User: The target is the protein component of ribonuclease P from Thermacetogenium phaeum. Its site spans helices, strands and adjoining loops, and the binder is an antibody Fv.

Target: MLRKELRLRKNADFKNVYENGRSVAGRYVSIYYIKRGDQKGTRIGIVAGKKVGGAVTRNRVKRVLREILSHYQDLLCEEHDIVVVARKRLLTAEFHKISADVGNILKGCGLLKGM

Starting Fv: VH: EVQLVQSGAEVKKPGASVKVSCKASGYTSEISFTYWVRQAPGQGLEWIGEIFELEGETNFNEKFKSRATLTVDTSTSTAYLELSSLRSEDTAVYYCARLYRQTYWGQGTLVTVSS VL: DIQMTQSPSSLSASVGDRVTITCKASQNVSFYLAWFQQKPGKAPKGLIRSASILNSGVPSRFSGSGSGTDFTLTISSLQPEDFATYYCQQYYDDPLTFGQGTKVEIK

The two are predicted to dock like this:
């Protein structure tokens, strides 16, 4: 599971990513990101809006995304804040397709070390 | 391009409640915050609280937490502030503001609380 | 709560003047500071976000600087439409707080 110290929590930090960051839409997620330049580790936020469903469904979606992101947590470039927003289409997708979508975006944005 | 239109002025007696609406039009984003701020006559700006529209999460200034309720109707793009147990010192212009890349403000709603 | 203190509380200036307004936070707010302009009878208008980033549609004569606890809004050449009250606001921690305002008046 995604480590707690790597989780983006403060509303100000989410607002910063939204106001000043870049975004890429995938098939199952949209990813927003910004480089902080503070020489500290990358943090990850996960968002599932009301369009995705009720509280139970949203928590399940967040759990799926945390599991996927846990595979990348040691591979991410440092000094970033990253917000992963679930799209409604995620609800009907197989895990490996969601995982591939996340990975392709992270690679395409230059967010993976050595890539 | 984003416009926020608030409900009209209100006159209330002490102890009553008021519900102010704030309808957004123009382009809207999945990631947005709605703030509520008030300004007493001749005074500065005071933050009441905010709601993260996508998830419905709220944060309040502790001063208002026991009396304020923030809601959003996503089907009409309308945010609401309800303030209960009104006192004369609650007389102010109440503004909504919405974060979408930058902050946009409604025109304000004068709430007058008098005996 | 994080207190925001603006200086000066008011100033008189002429068209073409360079105007500097300062804002001090009681605690470190990083760069999470915004500047707003408010004209009498009107809603506030956002000028600057993240201490130094100019909002869309705001004239380039406005600039912001600073981080941590000390911040500055500068108007490089004051125009007639710039006579207003200016507020700083921190959005680092709840409750979000505003400075007391700086009124810029015609000399």
């Amino acid at each position: 599971m995604l480590r707690k110290e790597l989780r983006l929590r403060k509303n100000a930090d989410f607002k910063n990513v939204y106001e000043n960051g870049r975004s890429v839409a995938g098939r199952y997620v949209s990813i927003y990101y910004i480089k902080r330049g503070d020489q500290k580790g990358t943090r990850i936020g996960i968002v599932a809006g009301k369009k995705v469903g009720g509280a139970v469904t949203r928590n399940r979606v967040k759990r799926v995304l945390r599991e996927i992101l846990s595979h990348y947590q040691d591979l991410l470039c440092e000094e970033h804040d990253i917000v992963v927003v679930a799209r409604k289409r995620l609800l009907t997708a197989e895990f490996h397709k969601i995982s591939a979508d996340v990975g392709n975006i992270l690679k395409g944005c230059g967010l993976l070390k050595g890539m | 391009e984003v416009q926020l239109v608030q409900s009209g002025a209100e006159v209330k007696k002490p102890g009553a409640s008021v519900k102010v609406s704030c309808k957004a039009s123009g382009y809207t984003s999945e990631i947005s915050f709605t703030y509520w701020v008030r300004q007493a006559p001749g005074q500065g700006l005071e933050w009441i609280g905010e709601i993260f529209e996508l998830e419905g999460e709220t944060n309040f200034n502790e001063k208002f937490k026991s009396r304020a309720t923030l809601t959003v109707d996503t089907s009409t793009s309308t945010a609401y502030l309800e303030l209960s147990s009104l006192r004369s010192e609650d007389t102010a212009v109440y503004y909504c503001a919405r974060l979408y890349r930058q902050t946009y403000w409604g025109q304000g709603t004068l709430v007058t609380v008098s005996s | 709560d994080i207190q925001m203190t603006q200086s000066p509380s008011s100033l008189s200036a002429s068209v073409g003047d360079r105007v500097t307004i300062t804002c001090k936070a009681s605690q470190n707010v990083s760069f999470y500071l915004a500047w707003f302009q408010q004209k009498p009878g009107k809603a506030p208008k956002g000028l600057i976000r993240s201490a130094s980033i100019l909002n869309s549609g705001v004239p380039s004569r406005f600039s912001g600087s600073g981080s941590g606890t000390d911040f500055t809004l500068t108007i490089s050449s004051l125009q007639p439409e710039d006579f207003a009250t200016y507020y700083c606001q921190q959005y680092y921690d709840d409750p979000l707080t505003f400075g007391q305002g700086t009124k810029v008046e015609i000399k």

HC and LC mark the binder's heavy and light chains, each numbered sequentially. How are the mutants judged?

Reply: All structures and binding outcomes are computed predictions, not measurements. Each mutant is compared with the parent, the best design so far.

User: Which way does binding move with HC E30D and F33W?

Reply: Upward, by prediction, so this becomes the parent. HC E30 only grazes target V85, whereas D30 forms a salt bridge with target K51. HC F33 rests against target K15, and the larger tryptophan also reaches F14 and Y18. Either mutation could explain the gain.

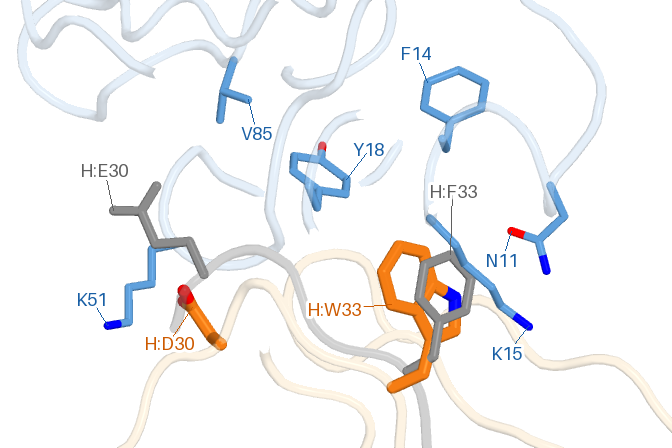
HC F33W and E30D near target F14, K15, Y18 and K51, with old side chains gray, new ones orange and target residues blue. In every panel, a dashed line is a polar contact in that particular model; the description keeps to bonds found in a majority of the models.

User: HC W33Q with LC F31E: keep or toss?

Reply: Toss; predicted binding is far worse, with no reliable pose. The parent's rings lie against target F14, K15 and Y18 (HC W33) and N16 (LC F31), and flexible polar replacements probably cover these poorly.

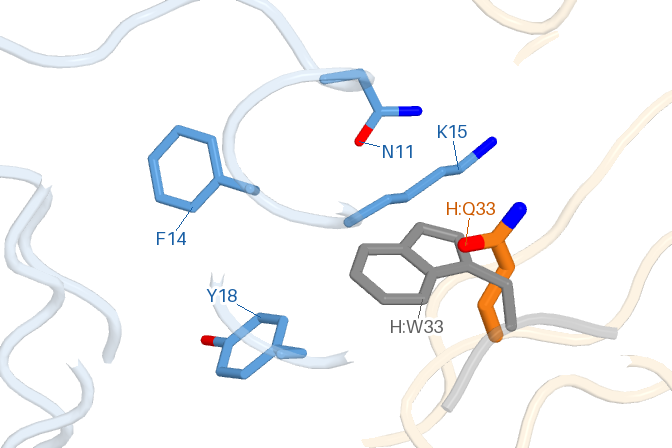
HC W33Q overlaid on the parent's pose, near target F14, K15 and Y18.

User: Would HC Y35R with LC D93G beat the parent?

Reply: Probably not; it is predicted to fall short. HC Y35 hydrogen-bonds to target K15, whereas arginine puts a like charge beside it. LC G93 loses the salt bridge to target K10, and HC E50 loses its hydrogen bond to target N11.

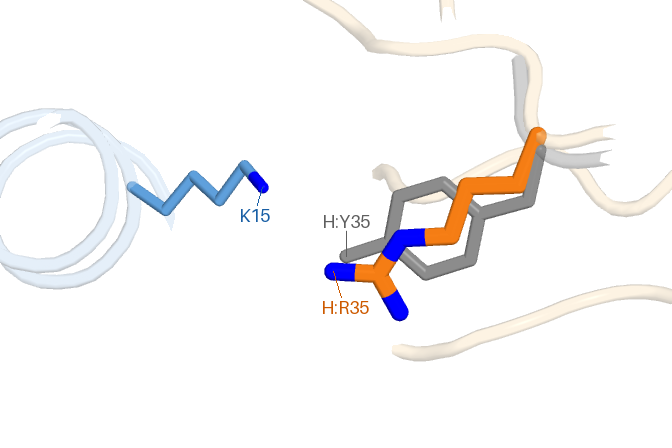
HC Y35R beside target K15.

User: Does binding drop with HC G56K and R101F?

Reply: Yes, sharply in the prediction, and no dependable pose emerges. In the parent, HC G56 and R101 merely brush target K50 and E19, respectively. Those contacts explain little, though both charge changes look unfavorable.

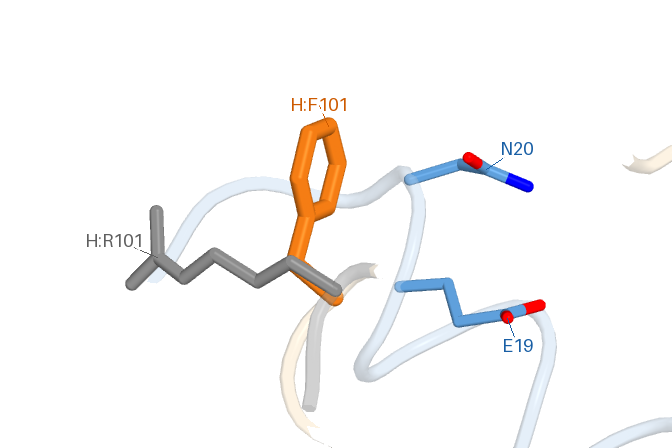
HC R101F overlaid on the parent's pose, near target E19 and N20.

User: Is HC W33E with L54V a stronger or weaker candidate?

Reply: Far weaker, the modelling suggests, with no convincing placement. Glutamate removes the ring lying against target F14, K15 and Y18, while valine may be too short to reproduce leucine's fit against target V47 and G49.

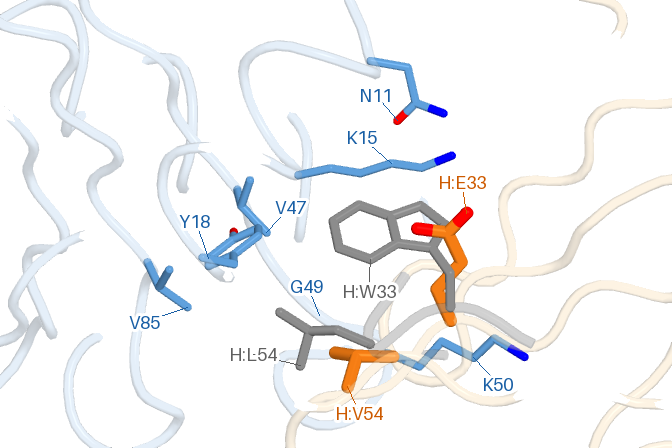
HC W33E and L54V overlaid on the parent's pose, near target K15, Y18, V47 and G49.

User: Which direction does binding take with HC W33E and R101N?

Reply: Steeply downward, as computed, and the pose is uncertain. The tryptophan is gone again, along with a positive charge near target E19. Their effects cannot be separated.

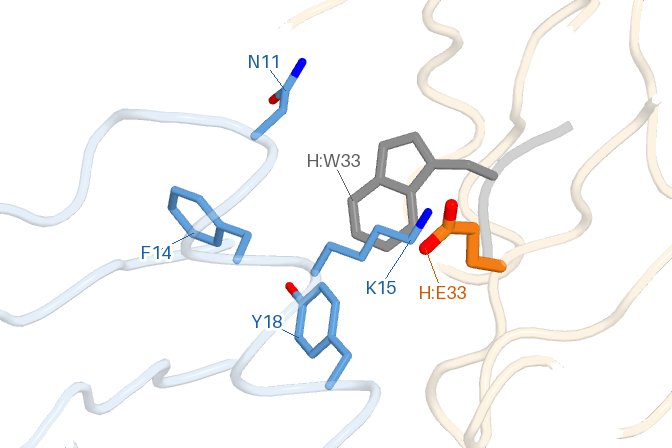
HC W33E near target F14, K15 and Y18.

User: Keep or toss HC Y35Q with N59S?

Reply: Either; predicted binding is about the same, so the parent stays. HC Q35 gives up tyrosine's hydrogen bond and packing with target K15, and HC S59 loses a faint contact with target N11, which now hydrogen-bonds to HC W33. The tyrosine seems replaceable by a neutral residue.

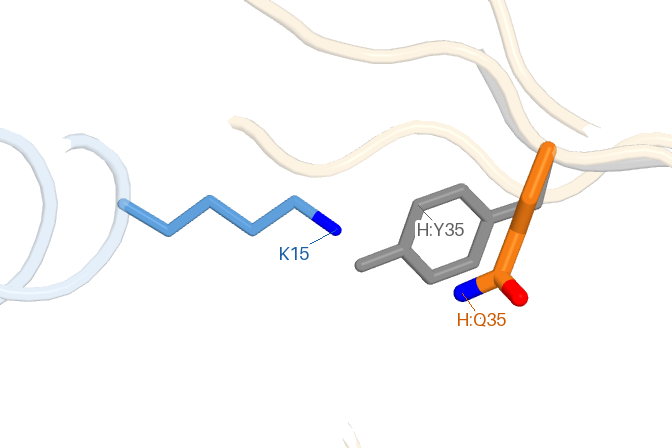
HC Y35Q beside target K15.

User: Would HC D30E with E55Q outdo the parent?

Reply: Probably not; they are predicted to be even. The salt bridges to target K51 and K62 disappear, but HC Q55 stays against target V47 and hydrogen-bonds to the A48 backbone. Neither bridge appears essential.

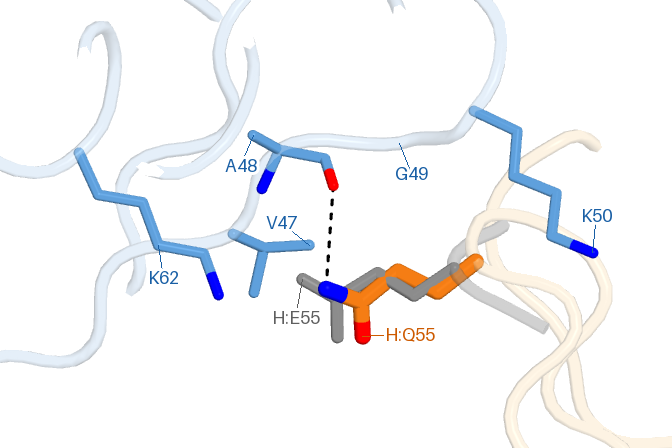
HC E55Q near target V47, A48 and K62.

User: Judge HC L54F with LC L96I: does binding drop?

Reply: No, it holds steady in the model. Phenylalanine adds target A48 and V85 to leucine's contacts with V47 and G49, keeping the backbone hydrogen bond to K50. Either LC residue only skims target K15. Extra contact brings no evident benefit here.

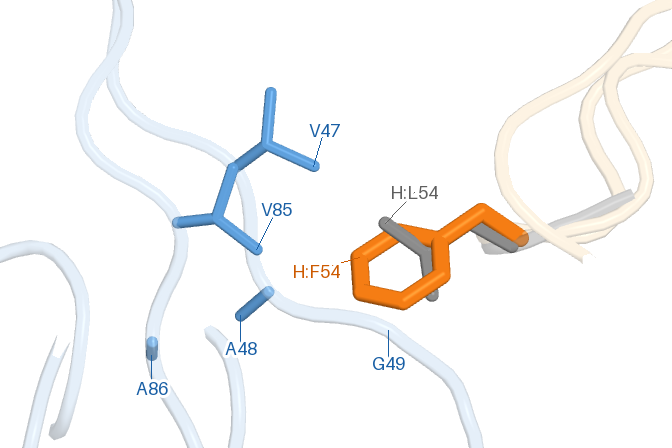
HC L54F near target V47, A48, G49 and V85.

User: Stronger or weaker with HC W33E and LC S50L?

Reply: Much weaker, by prediction, without a trustworthy pose. Besides the loss of tryptophan's packing, leucine cannot make the side-chain hydrogen bond that LC S50 offers target N20.

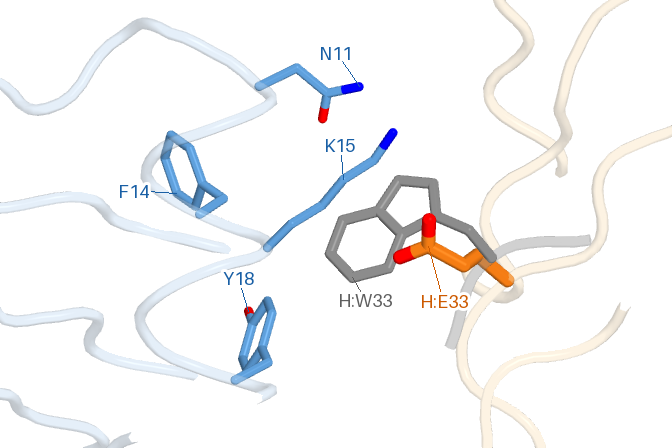
HC W33E overlaid on the parent's pose, near target F14, K15 and Y18.

User: How does binding shift with LC Y92N and D94N?

Reply: Upward in the prediction, and both mutations carry forward. LC Y92 leans on target K10 and bonds to it through the backbone; N92 makes a hydrogen bond without that packing. LC position 94 has no steady contact either way, and LC D93 loses its salt bridge to K10. These contacts do not readily explain the gain.

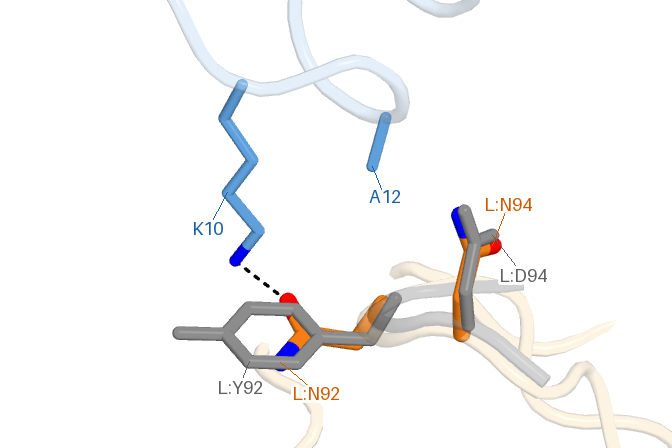
LC Y92N and D94N near target K10 and A12.

User: HC R101L with LC Y32L: keep or toss?

Reply: Toss; modelled binding is far worse, and the pose is unresolved. In this parent, HC R101 hydrogen-bonds to the backbone of target Y18 and G21. LC Y32 lies against target A12, D13 and N16, hydrogen-bonding to D13. Leucine side chains can supply none of those bonds.

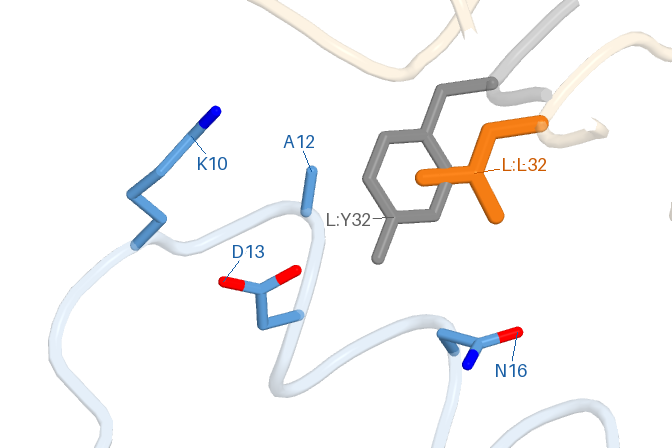
LC Y32L near target A12, D13 and N16.

User: If built, would a mutant with HC S29W, E50D and E55L beat the parent?

Reply: Probably not; it is expected to fall far short, with no reliable pose. HC E50 bonds to target N11 and K15, which the shorter aspartate may not reach. Leucine cannot replace HC E55's salt bridge to target K62, and tryptophan adds bulk where HC S29 has no steady contact.

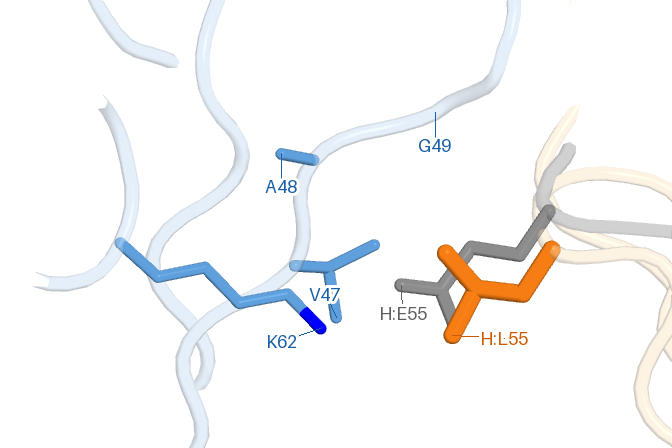
HC E55L near target V47, A48 and K62.

User: Does binding fall with HC D30E, I31F and Y100L?

Reply: No, it is predicted to hold, and the parent stays. HC F31 keeps isoleucine's contacts with target Y18 and Y32, adding V83 and a backbone hydrogen bond to Y18. HC L100 grazes target Y18 and E19, where tyrosine has no steady contact. Losing HC D30's bridge to target K51 may offset any gain.

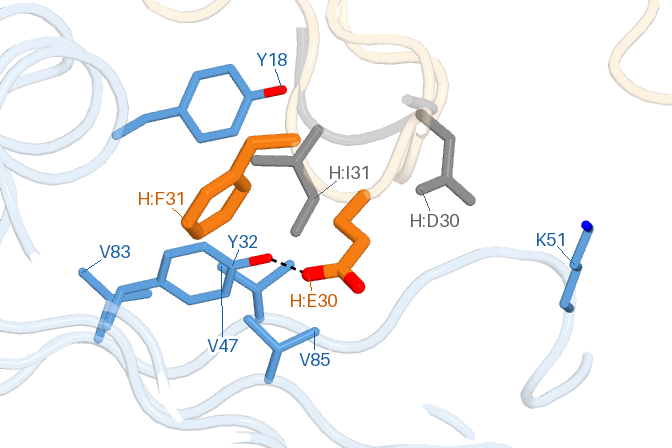
HC I31F and D30E near target Y18, Y32, K51 and V83.

User: Do HC I31F, E57T and Y100N make a stronger or weaker candidate?

Reply: Stronger, the prediction suggests, making this the parent. HC F31 again reaches target V83, and HC N100 gains a hydrogen bond to target Y18. HC position 57 has no steady contact before or after. Elsewhere, HC F52 meets target V47 and LC Y91 hydrogen-bonds to target E19. Since the previous mutant also has I31F, the accompanying residues probably matter.

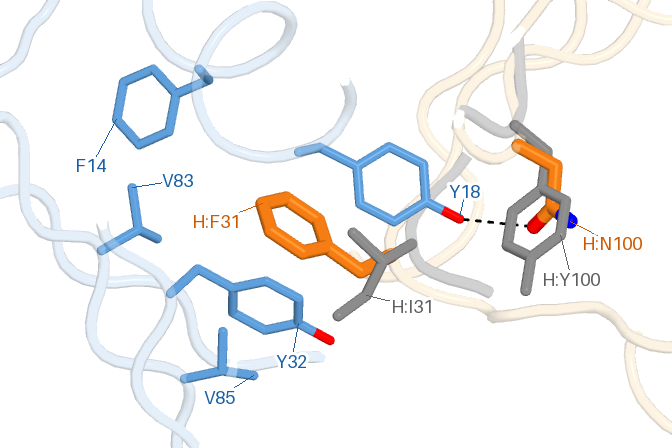
HC I31F and Y100N near target Y18, Y32 and V83.

User: Which way does binding go with HC L54F, E55M and L99F?

Reply: Far downward, as modelled. HC F54 broadens its packing, but M55 loses the bonds to target A48 and K62. HC F99 keeps target E19 and loses K15. Despite new contacts elsewhere, the hydrogen bonds from HC Y35 to target K15 and HC N100 to target Y18 vanish. L54F is tolerated in an earlier mutant, so suspicion falls on the other two.

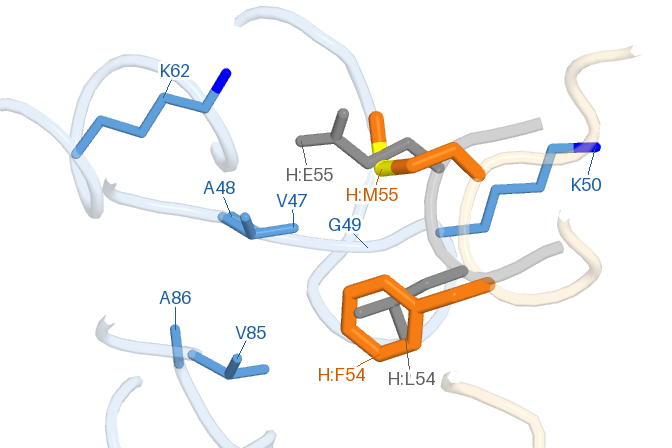
HC L54F and E55M near target V47, A48, K62 and V85.

User: Which design is best overall?

Reply: The one carrying HC E30D, I31F, F33W, E57T and Y100N with LC Y92N and D94N. It is predicted to bind far better than the start.

Final Fv: VH: EVQLVQSGAEVKKPGASVKVSCKASGYTSDFSWTYWVRQAPGQGLEWIGEIFELEGTTNFNEKFKSRATLTVDTSTSTAYLELSSLRSEDTAVYYCARLNRQTYWGQGTLVTVSS VL: DIQMTQSPSSLSASVGDRVTITCKASQNVSFYLAWFQQKPGKAPKGLIRSASILNSGVPSRFSGSGSGTDFTLTISSLQPEDFATYYCQQYNDNPLTFGQGTKVEIK

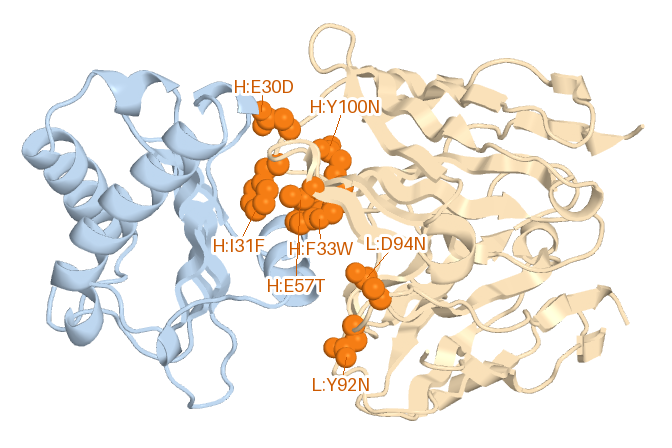
The final complex, with the target pale blue, the binder pale orange and mutated side chains as orange spheres.

User: What does this target want from a binder?

Reply: The predictions favor aromatic packing around target Y18, with tryptophan at HC 33 also covering target F14 and K15, and phenylalanine at HC 31 reaching target Y32 and V83. Leucine or phenylalanine at HC 54 suits target V47 and G49.

Around these, they favor polar partners: HC E50 for target N11 and K15, HC N100 and R101 for target Y18 and the nearby backbone, and LC Y32, S50 and N92 for target D13, N20 and K10, respectively. HC 55 accepts glutamate or glutamine.

They disfavor glutamate or glutamine at HC 33, positive charge beside target K15, and hydrophobic replacements at HC 55 or 101. Because every mutant combines changes, these preferences remain inferences.